Nanobody mutations against a Pseudoalteromonas PilZ domain-containing protein

The target was a PilZ domain-containing protein from Pseudoalteromonas.

Target sequence: MANIEDRRAFLRLDMEKELITVSWFDTNERQFIRDVMCIDVSKGGFKISIEREIAVNTEVKVQFKSHLKQSKIYVAKVLRAIKQDHGWYDIGLEFIK

Starting nanobody, numbered sequentially rather than by an antibody scheme: QVQLQESGGGLVQAGGSLRLSCAASGSISNIYSVGWYRQAPGKQRELVAAIFRDGTTKYANSVKGRFTISRDNAANTVYLQMNSLKPEDTAVYYCNVWIINSGRPAEEYWGQGTQVTVSS

A model of the two together, with the target as the first chain:
């Protein structure tokens, strides 16, 4: 469909208008869902800021425009989780599906 | 705002089958996922199975191949088919629903639970 450059541009426009929904299970198999803002977009991935650590290698389901029933669920993996000075975490994610 | 009613629990002999149902009512327009959790006496509540709105599923390792989660969107009902039941499956089973809302945080709802008892 679109090349990677076009997909990245589309993602930025969605993130500027709406929160993205991320969902994951922690190591105790408890589900978490958060609406987050993307703080950086790269080839094949993106970075979010969130008040909670998500462990490296955690599989994360990602949705844009999640209030629409037809919105696609993408799958990403956590590559990095870095606590910032303000106490929140920068979570680096790489799409895998 | 959302009510969940589990049914289908009961007493069954090892090797038997049960089908649990979770019927949702109220403001249910944007369900993100439905899950079944279980809690045995003295243990923490644990995930059994989940189904997402795109149809993908997740199962606990202890139930893979024996349990199947499925959904009937027209009836707003999620099922857990439990086959080859073992005494260690004995627990209260809870339905769990995540609803996503435009402009508000996602909301989690729990049912009251239904007892499953598997005798040897």
């Amino acid at each position: 469909m679109a090349n990677i450059e076009d997909r990245r541009a589309f993602l930025r426009l969605d993130m500027e208008k709406e929160l993205i929904t991320v969902s994951w299970f922690d190591t105790n198999e408890r589900q978490f869902i958060r609406d987050v803002m993307c703080i950086d977009v790269s080839k094949g991935g993106f970075k979010i800021s969130i008040e909670r650590e998500i462990a490296v290698n955690t599989e994360v389901k990602v949705q844009f425009k999640s209030h629409l029933k037809q919105s696609k669920i993408y799958v990403a993996k956590v590559l990095r989780a870095i606590k910032q000075d303000h106490g929140w975490y920068d979570i680096g994610l790489e799409f895998i599906k | 705002q959302v009510q969940l009613q589990e049914s289908g629990g009961g007493l069954v002999q090892a090797g038997g089958s049960l089908r649990l149902s979770c019927a949702a009512s109220g403001s249910i327009s944007n369900i993100y996922s439905v899950g079944w959790y279980r809690q045995a006496p003295g243990k923490q509540r644990e995930l059994v199975a989940a189904i997402f709105r795109d149809g993908t599923t997740k199962y606990a390792n202890s139930v893979k191949g024996r349990f199947t989660i499925s959904r009937d969107n027209a009836a707003n009902t999620v099922y857990l088919q439990m086959n080859s039941l073992k005494p260690e499956d004995t627990a209260v089973y809870y339905c769990n629903v995540w609803i996503i809302n435009s402009g508000r945080p996602a909301e989690e709802y729990w049912g009251q639970g239904t007892q499953v008892t598997v005798s040897s």

All structures and binding changes described here were predicted by computation, and none was observed experimentally.

The first candidate carried p.Tyr32Phe/p.Phe52Leu/p.Arg53Met. In the starting nanobody, which served as the reference, Tyr32 of CDR1 lay against target Ser23, Ile33 and Gln63. In CDR2, Phe52 rested on target Phe25 and Lys61, while Arg53 hydrogen-bonded to target Ser71 and the backbone of Ser66 and Leu68. Predicted binding was essentially unchanged, and the reference was kept. Phe32 met target Thr21 and Ile33, Leu52 retained Phe25, and Met53 lay across Ser23, Lys61, Gln63 and Ile73. Binder Asp54 gained a salt bridge to target Lys61, and binder Asn30 lost its hydrogen bond to the target Ser66 backbone. Gains and losses may have cancelled.

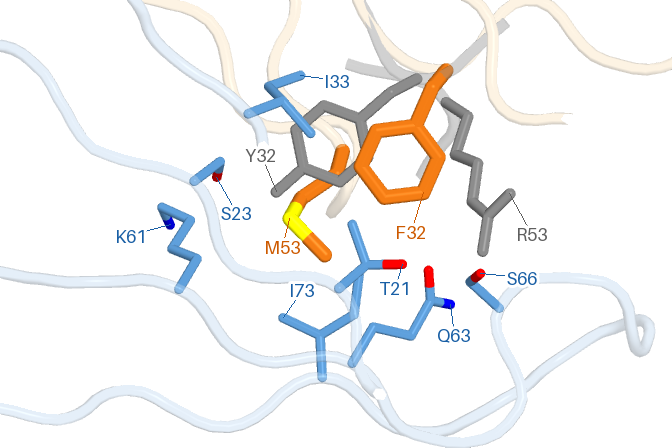
Positions mutated by p.Arg53Met and p.Tyr32Phe near target Thr21, Ile33, Lys61 and Gln63, with the old binder overlaid on the new pose, old side chains gray, new ones orange and target residues blue. Each close-up shows one of several predicted models, with close polar atoms joined by dashes; the description keeps to bonds found in a majority of the models.

Next, p.Arg53Ser removed the arginine that bonded to the target loop around Ser66 and Ser71. The calculation was indifferent, and the mutation was not kept. Ser53 only grazed target Gln63 and Ile73, binder Tyr32 gained a hydrogen bond to target Ser23, and binder Asn30 again lost its backbone bond. The arginine's bonds apparently added little net benefit, perhaps because desolvating and immobilizing a long charged side chain is costly.

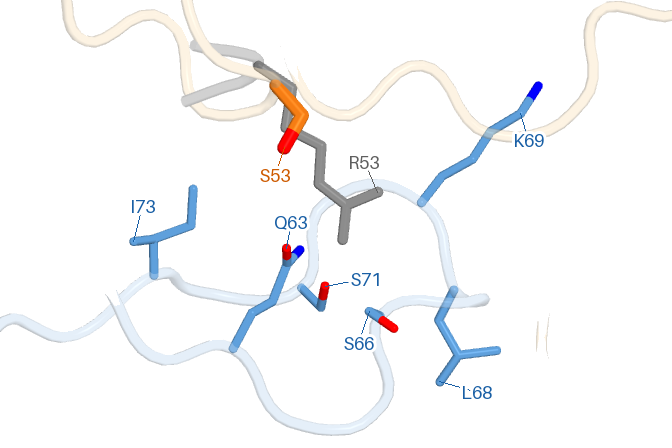
The p.Arg53Ser site with target Gln63, Ser66, Leu68, Ser71 and Ile73.

In CDR1, p.Ser33Tyr replaced a serine that hydrogen-bonded to target Gln31. It was computed to be highly unfavorable and was dropped. The nanobody could no longer be placed reliably on the target. Tyrosine also has a hydroxyl, but carries it much farther out, on a ring that probably did not fit here.

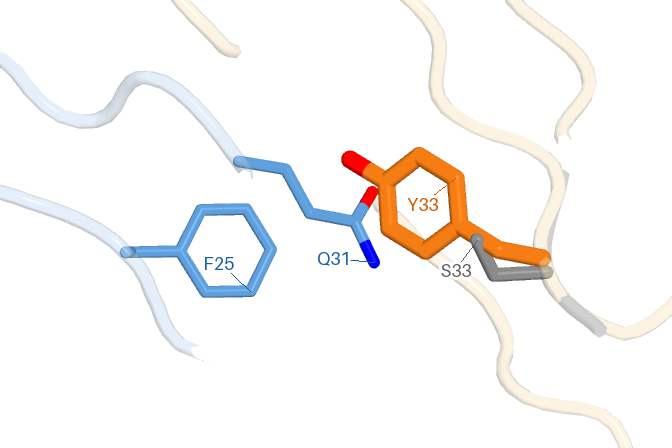
The p.Ser33Tyr variant overlaid on the reference pose, beside target Phe25 and Gln31.

The CDR3 mutation p.Trp98Leu changed a residue lying over target Gln31 and Ile33. Predicted binding became much weaker, so tryptophan stayed. No dependable binding geometry emerged. Leucine is hydrophobic too, but presumably could not cover this stretch of strand as the broad, flat indole did.

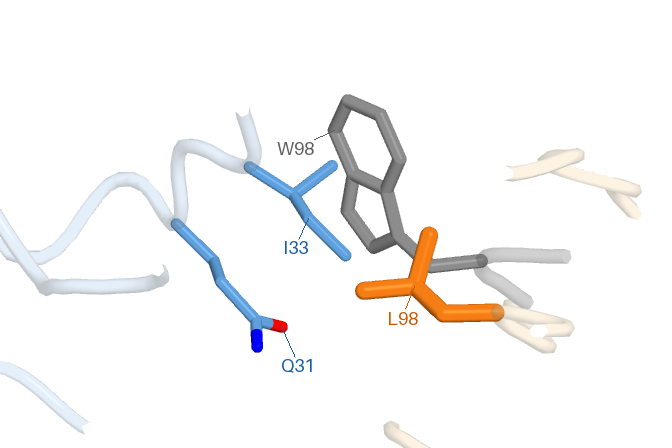
The p.Trp98Leu site with target Gln31 and Ile33.

Farther along CDR3, p.Ser102Thr added a methyl group to a serine touching target His67. The modelled interaction stayed about the same, as did the reference. Thr102 only brushed the histidine, suggesting a peripheral position with little to gain from the extra carbon.

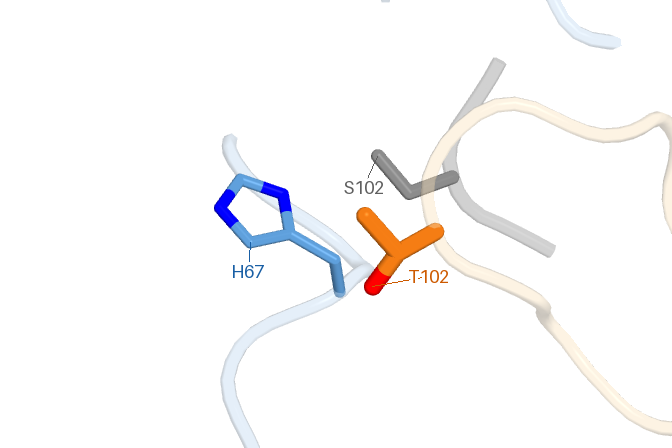
The p.Ser102Thr site next to target His67.

With p.Asp54Ser, CDR2 lost an aspartate that sat against target Ile73. The calculation strongly disfavored the change, and it was discarded. The binding mode became uncertain. The Ile73 contact alone did not explain so large an effect; the carboxylate may have complemented nearby target Lys61 or helped shape the CDR2 turn.

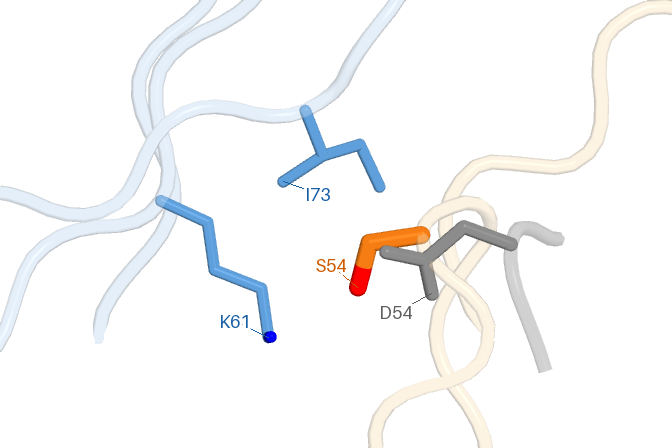
The p.Asp54Ser variant overlaid on the reference pose, near target Lys61 and Ile73.

Another candidate, p.Tyr32Pro, replaced the CDR1 ring that contacted target Ser23, Ile33 and Gln63. This was predicted to destabilize the complex severely and was not retained. The model gave no trustworthy arrangement of the two proteins. Proline has little reach, lacks a backbone NH and restricts the main chain, so it may have both abandoned Ile33 and distorted the loop.

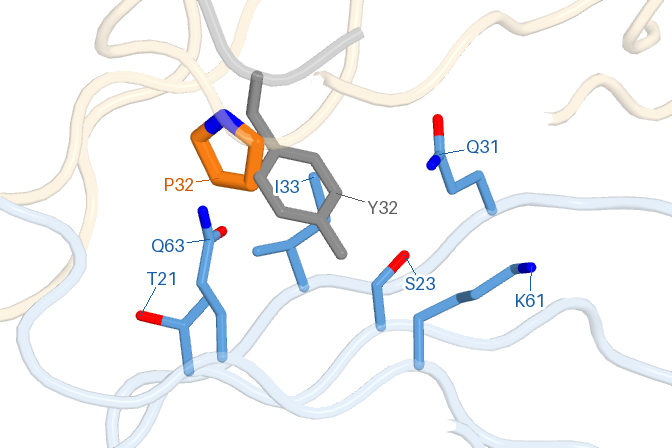
The p.Tyr32Pro site with target Ser23, Ile33 and Gln63.

The mutation p.Thr56Ala removed a CDR2 hydroxyl that hydrogen-bonded to target Lys61. It was computed to be neutral, leaving the reference in place. Ala56 made no persistent contact with the target, so the bond seemed dispensable, as is common when water can substitute for a polar partner.

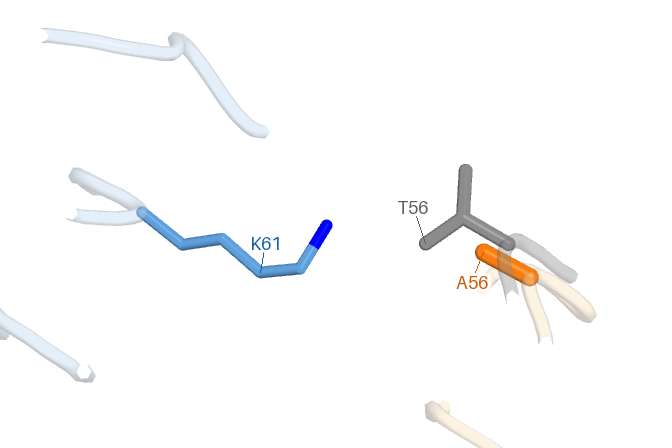
The p.Thr56Ala site next to target Lys61.

Back in CDR1, p.Ser33Lys put a long, positive side chain in place of the serine bonded to target Gln31. The modelled interaction got much weaker, and serine was kept. No convincing complex was obtained. Lysine and tyrosine differ in chemistry but are both far larger than serine, which pointed to limited room.

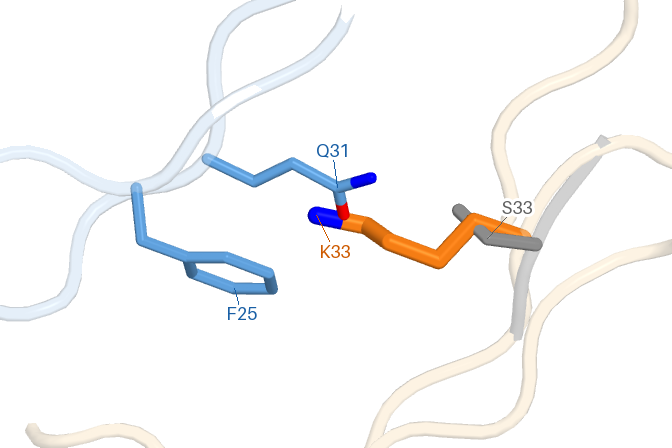
The p.Ser33Lys variant overlaid on the reference pose, beside target Phe25 and Gln31.

The combination p.Tyr32Leu/p.Lys58Leu/p.Ile100Tyr altered all three CDRs. Tyr32 had contacted target Ser23, Ile33 and Gln63, Lys58 had lain on target Phe25 while forming a salt bridge with Glu29, and Ile100 had touched target Ser66. The set was strongly disfavored by the calculation and was set aside. Its placement on the target was unresolved. Losing the salt bridge or crowding the Ser66 loop could have contributed, but no individual mutation could be blamed.

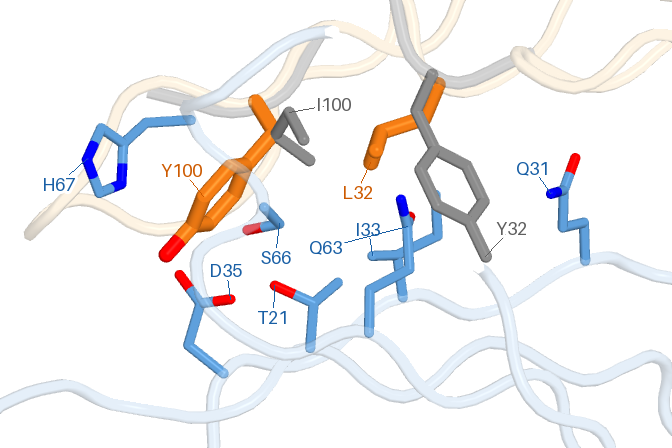
The p.Tyr32Leu and p.Ile100Tyr sites overlaid on the reference pose, with target Ile33, Gln63, Ser66 and His67.

In p.Trp98Arg, arginine replaced the indole covering target Gln31 and Ile33. The mutation was computed to be very unfavorable and went no further. As with leucine, there was no reliable structure to inspect. Neither an aliphatic nor a long charged side chain had substituted for tryptophan, suggesting that its size and rigid aromatic face mattered.

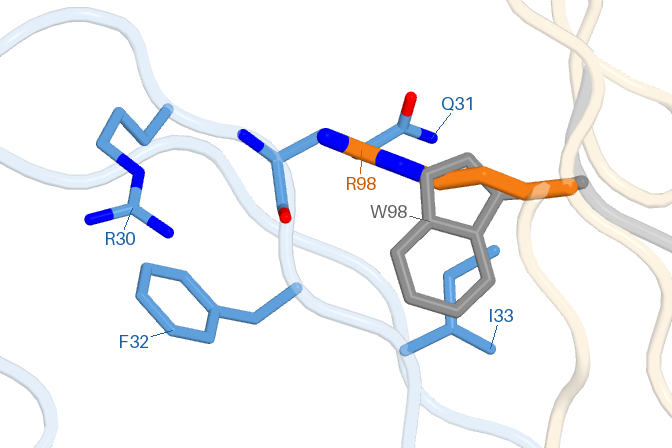
The p.Trp98Arg variant overlaid on the reference pose, along target Arg30 to Ile33.

The candidate p.Ser33Thr/p.Trp98Gln/p.Ala106Arg changed the serine bonded to target Gln31, the tryptophan over Gln31 and Ile33, and a CDR3 alanine touching target Ile33. Predicted binding was far weaker, and none of these was adopted. The model did not settle on a binding mode. Given the earlier results, losing Trp98 might have been enough, so little was learned about the other mutations.

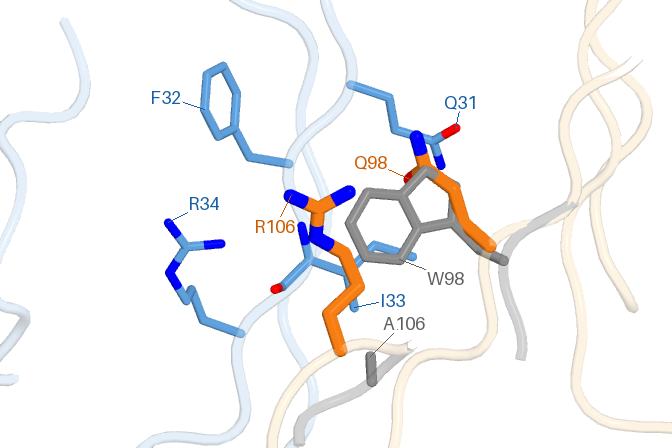
The p.Trp98Gln and p.Ala106Arg sites overlaid on the reference pose, along target Gln31 to Arg34.

On its own, p.Lys58Gln neutralized the CDR2 lysine that rested on target Phe25 and paired with Glu29. It was predicted to destabilize the complex, plainly but not drastically, and lysine was retained. The resulting pose was uncertain. Glutamine can hydrogen-bond but cannot form a salt bridge, so the lost charge was a likely cause.

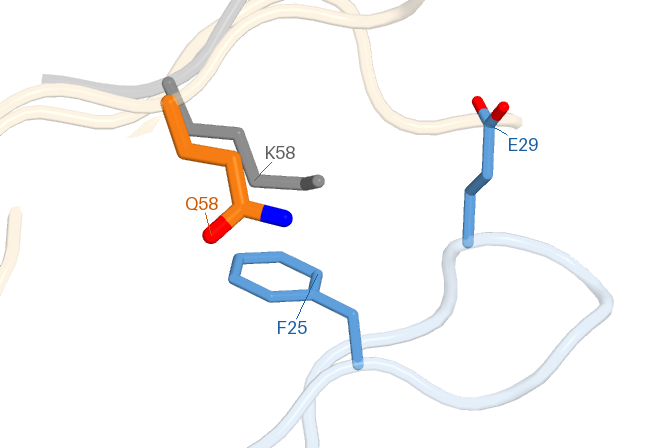
The p.Lys58Gln site with target Phe25 and Glu29.

Then came p.Phe52Asp/p.Ser102Pro/p.Pro105Phe. Phe52 had lain against target Phe25 and Lys61, Ser102 had touched target His67, and Pro105 in CDR3 had had no lasting target contact. The calculation favored this candidate, which became the reference. Asp52 formed a salt bridge with target Lys61, Phe105 lay against target Asp35, and Pro102 made no consistent contact. The backbone of binder Ala106 gained a hydrogen bond to target Asp35, while binder Arg53 lost its bond to target Ser71. Charge pairing and a better-seated CDR3 were both plausible explanations, but their contributions were not separated.

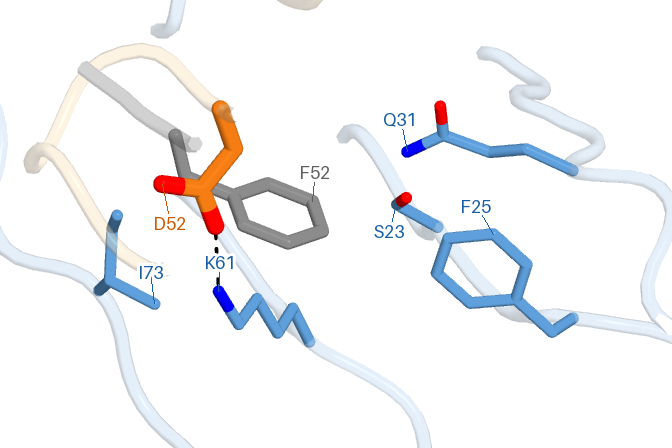
The p.Phe52Asp site with target Ser23, Phe25, Gln31 and Lys61.

On this background, p.Tyr32Leu was tried alone. The tyrosine now contacted target Ile33 and Gln63 and hydrogen-bonded to the latter. Predicted binding became much stronger, and the candidate took over as the reference. Leu32 kept only the Ile33 contact, while binder Arg53 gained a hydrogen bond to target Gln63 and binder Asn30 gained one to the target His67 backbone. A compact aliphatic side chain probably suited the isoleucine and left its neighbors room to settle. The same mutation had been part of a disfavored triple, showing how other changes can hide a useful one.

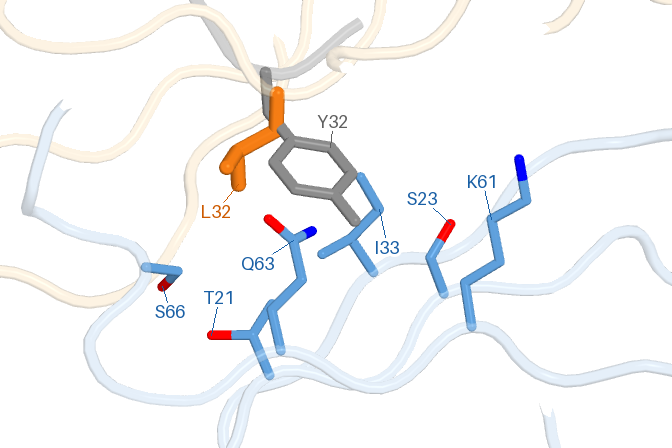
The p.Tyr32Leu site with target Thr21, Ser23, Ile33 and Gln63.

The mutation p.Thr56Ser trimmed a threonine that by now only skimmed target Lys61. Predicted binding hardly moved, and threonine stayed. Ser56 made the same marginal contact, consistent with the tolerance seen for alanine.

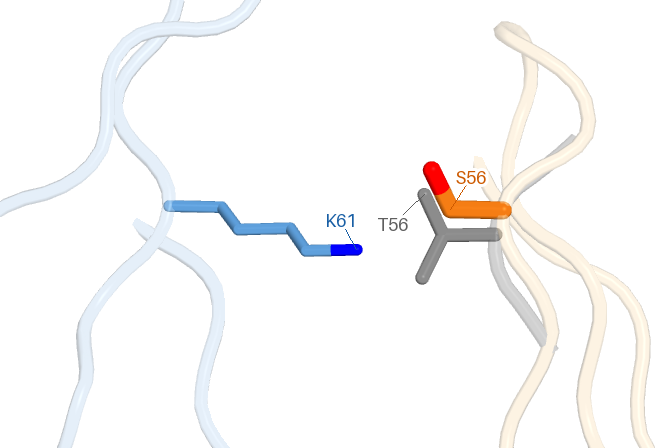
The p.Thr56Ser site next to target Lys61.

With p.Leu32Phe, an aromatic ring replaced the leucine resting on target Ile33. The modelled interaction got far weaker, and the reference kept leucine. Phe32 touched target Thr21 and Gln63 as well as Ile33, so more contacts did not mean a better fit. Leucine had now outperformed both aromatics on this background, suggesting that the difficulty with tyrosine was its ring rather than its hydroxyl.

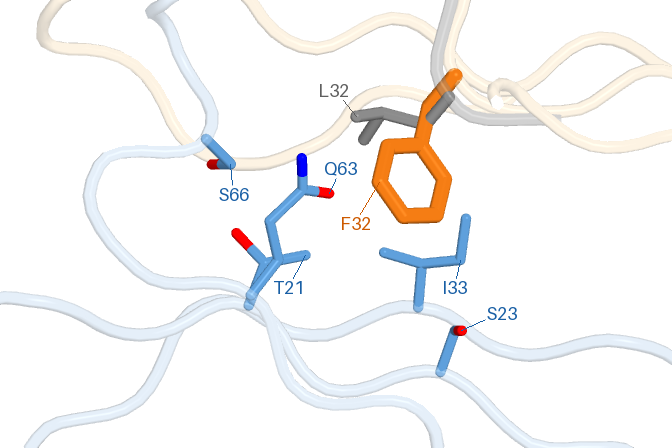
The p.Leu32Phe site with target Thr21, Ile33 and Gln63.

The set p.Ser33Pro/p.Thr56Ile/p.Ala106Arg replaced the serine bonded to target Gln31, the threonine at the fringe of target Lys61, and the alanine whose backbone bonded to target Asp35. It was computed to be highly unfavorable and was not carried forward. No credible pose was found. Loss of the serine hydroxyl and crowding by arginine were both possible causes, and neither was isolated.

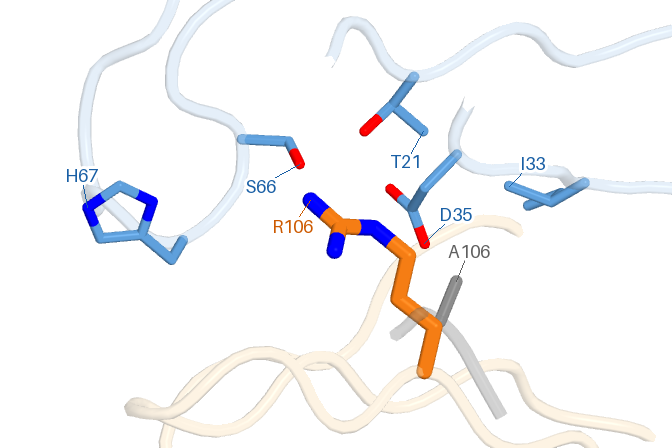
The p.Ala106Arg site overlaid on the reference pose, with target Thr21, Ile33 and Asp35.

In CDR2, p.Arg53Leu replaced an arginine then hydrogen-bonded to target Gln63 and the backbone of Ser66 and Leu68. The mutation was predicted to stabilize the complex and gave a new reference. Leu53 lay against target Ser23 and Lys61, binder Asp52 gained hydrogen bonds to target Ser23 and Gln31, and binder Asn30 switched from the target His67 backbone to that of Ser66. Leucine probably gained by covering the lysine's aliphatic stem and letting Asp52 settle. Serine, and methionine within a triple, had given no gain here, though both were tried before Asp52 was present.

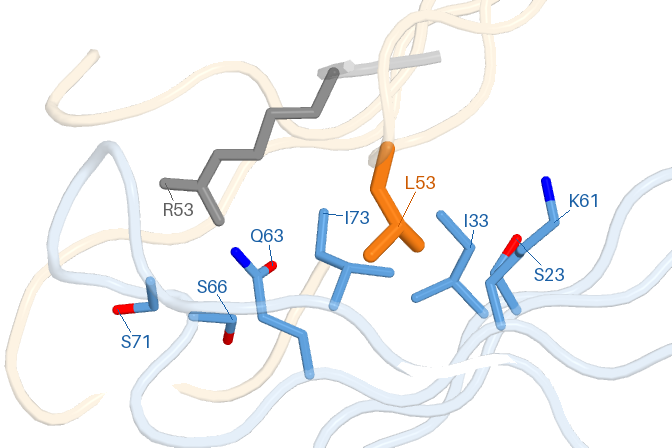
The p.Arg53Leu site with target Ser23, Lys61, Gln63 and Ser66.

That candidate was the best overall, carrying p.Tyr32Leu/p.Phe52Asp/p.Arg53Leu/p.Ser102Pro/p.Pro105Phe. Its interface was modelled with confidence, and its predicted binding was far stronger than that of the starting nanobody.

Final sequence: QVQLQESGGGLVQAGGSLRLSCAASGSISNILSVGWYRQAPGKQRELVAAIDLDGTTKYANSVKGRFTISRDNAANTVYLQMNSLKPEDTAVYYCNVWIINPGRFAEEYWGQGTQVTVSS

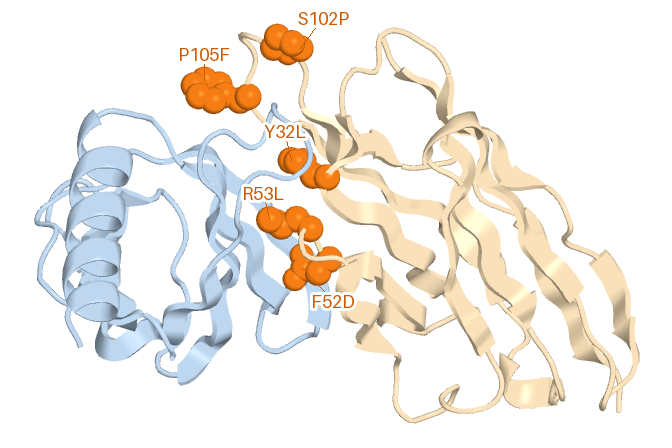
The whole final complex, with the target pale blue, the binder pale orange and side chains differing from the start shown as orange spheres.

Overall, the predictions favored a binder fitted closely to the target's strands around Phe25, Gln31, Ile33 and Lys61. Over target Gln31 to Ile33 they favored the broad ring of binder Trp98, with small, polar Ser33 bonded to Gln31 and aliphatic Leu32 against Ile33. Around target Lys61 they favored binder Asp54 and Asp52, both salt-bridged to it in the final model, with hydrophobic Leu53 between them. Binder Lys58 supplied the preferred positive charge opposite target Glu29. Binder Phe105 reached target Leu19 and Asp35, though it, Asp52 and Pro102 were supported only as a group. The final model also showed binder Tyr37 against target Arg30, Leu47 and Ala50 against target Phe25, and Glu108 paired with target Arg30, but these positions were never varied.

The calculations argued against large side chains at binder position 33, aromatics or proline in place of Leu32, replacing Trp98, and removing the charge from Asp54 or Lys58. They were tolerant of the small substitutions tried at binder positions 56 and 102, and saw little value in hydrogen bonds from Arg53 to the target's Ser66 loop.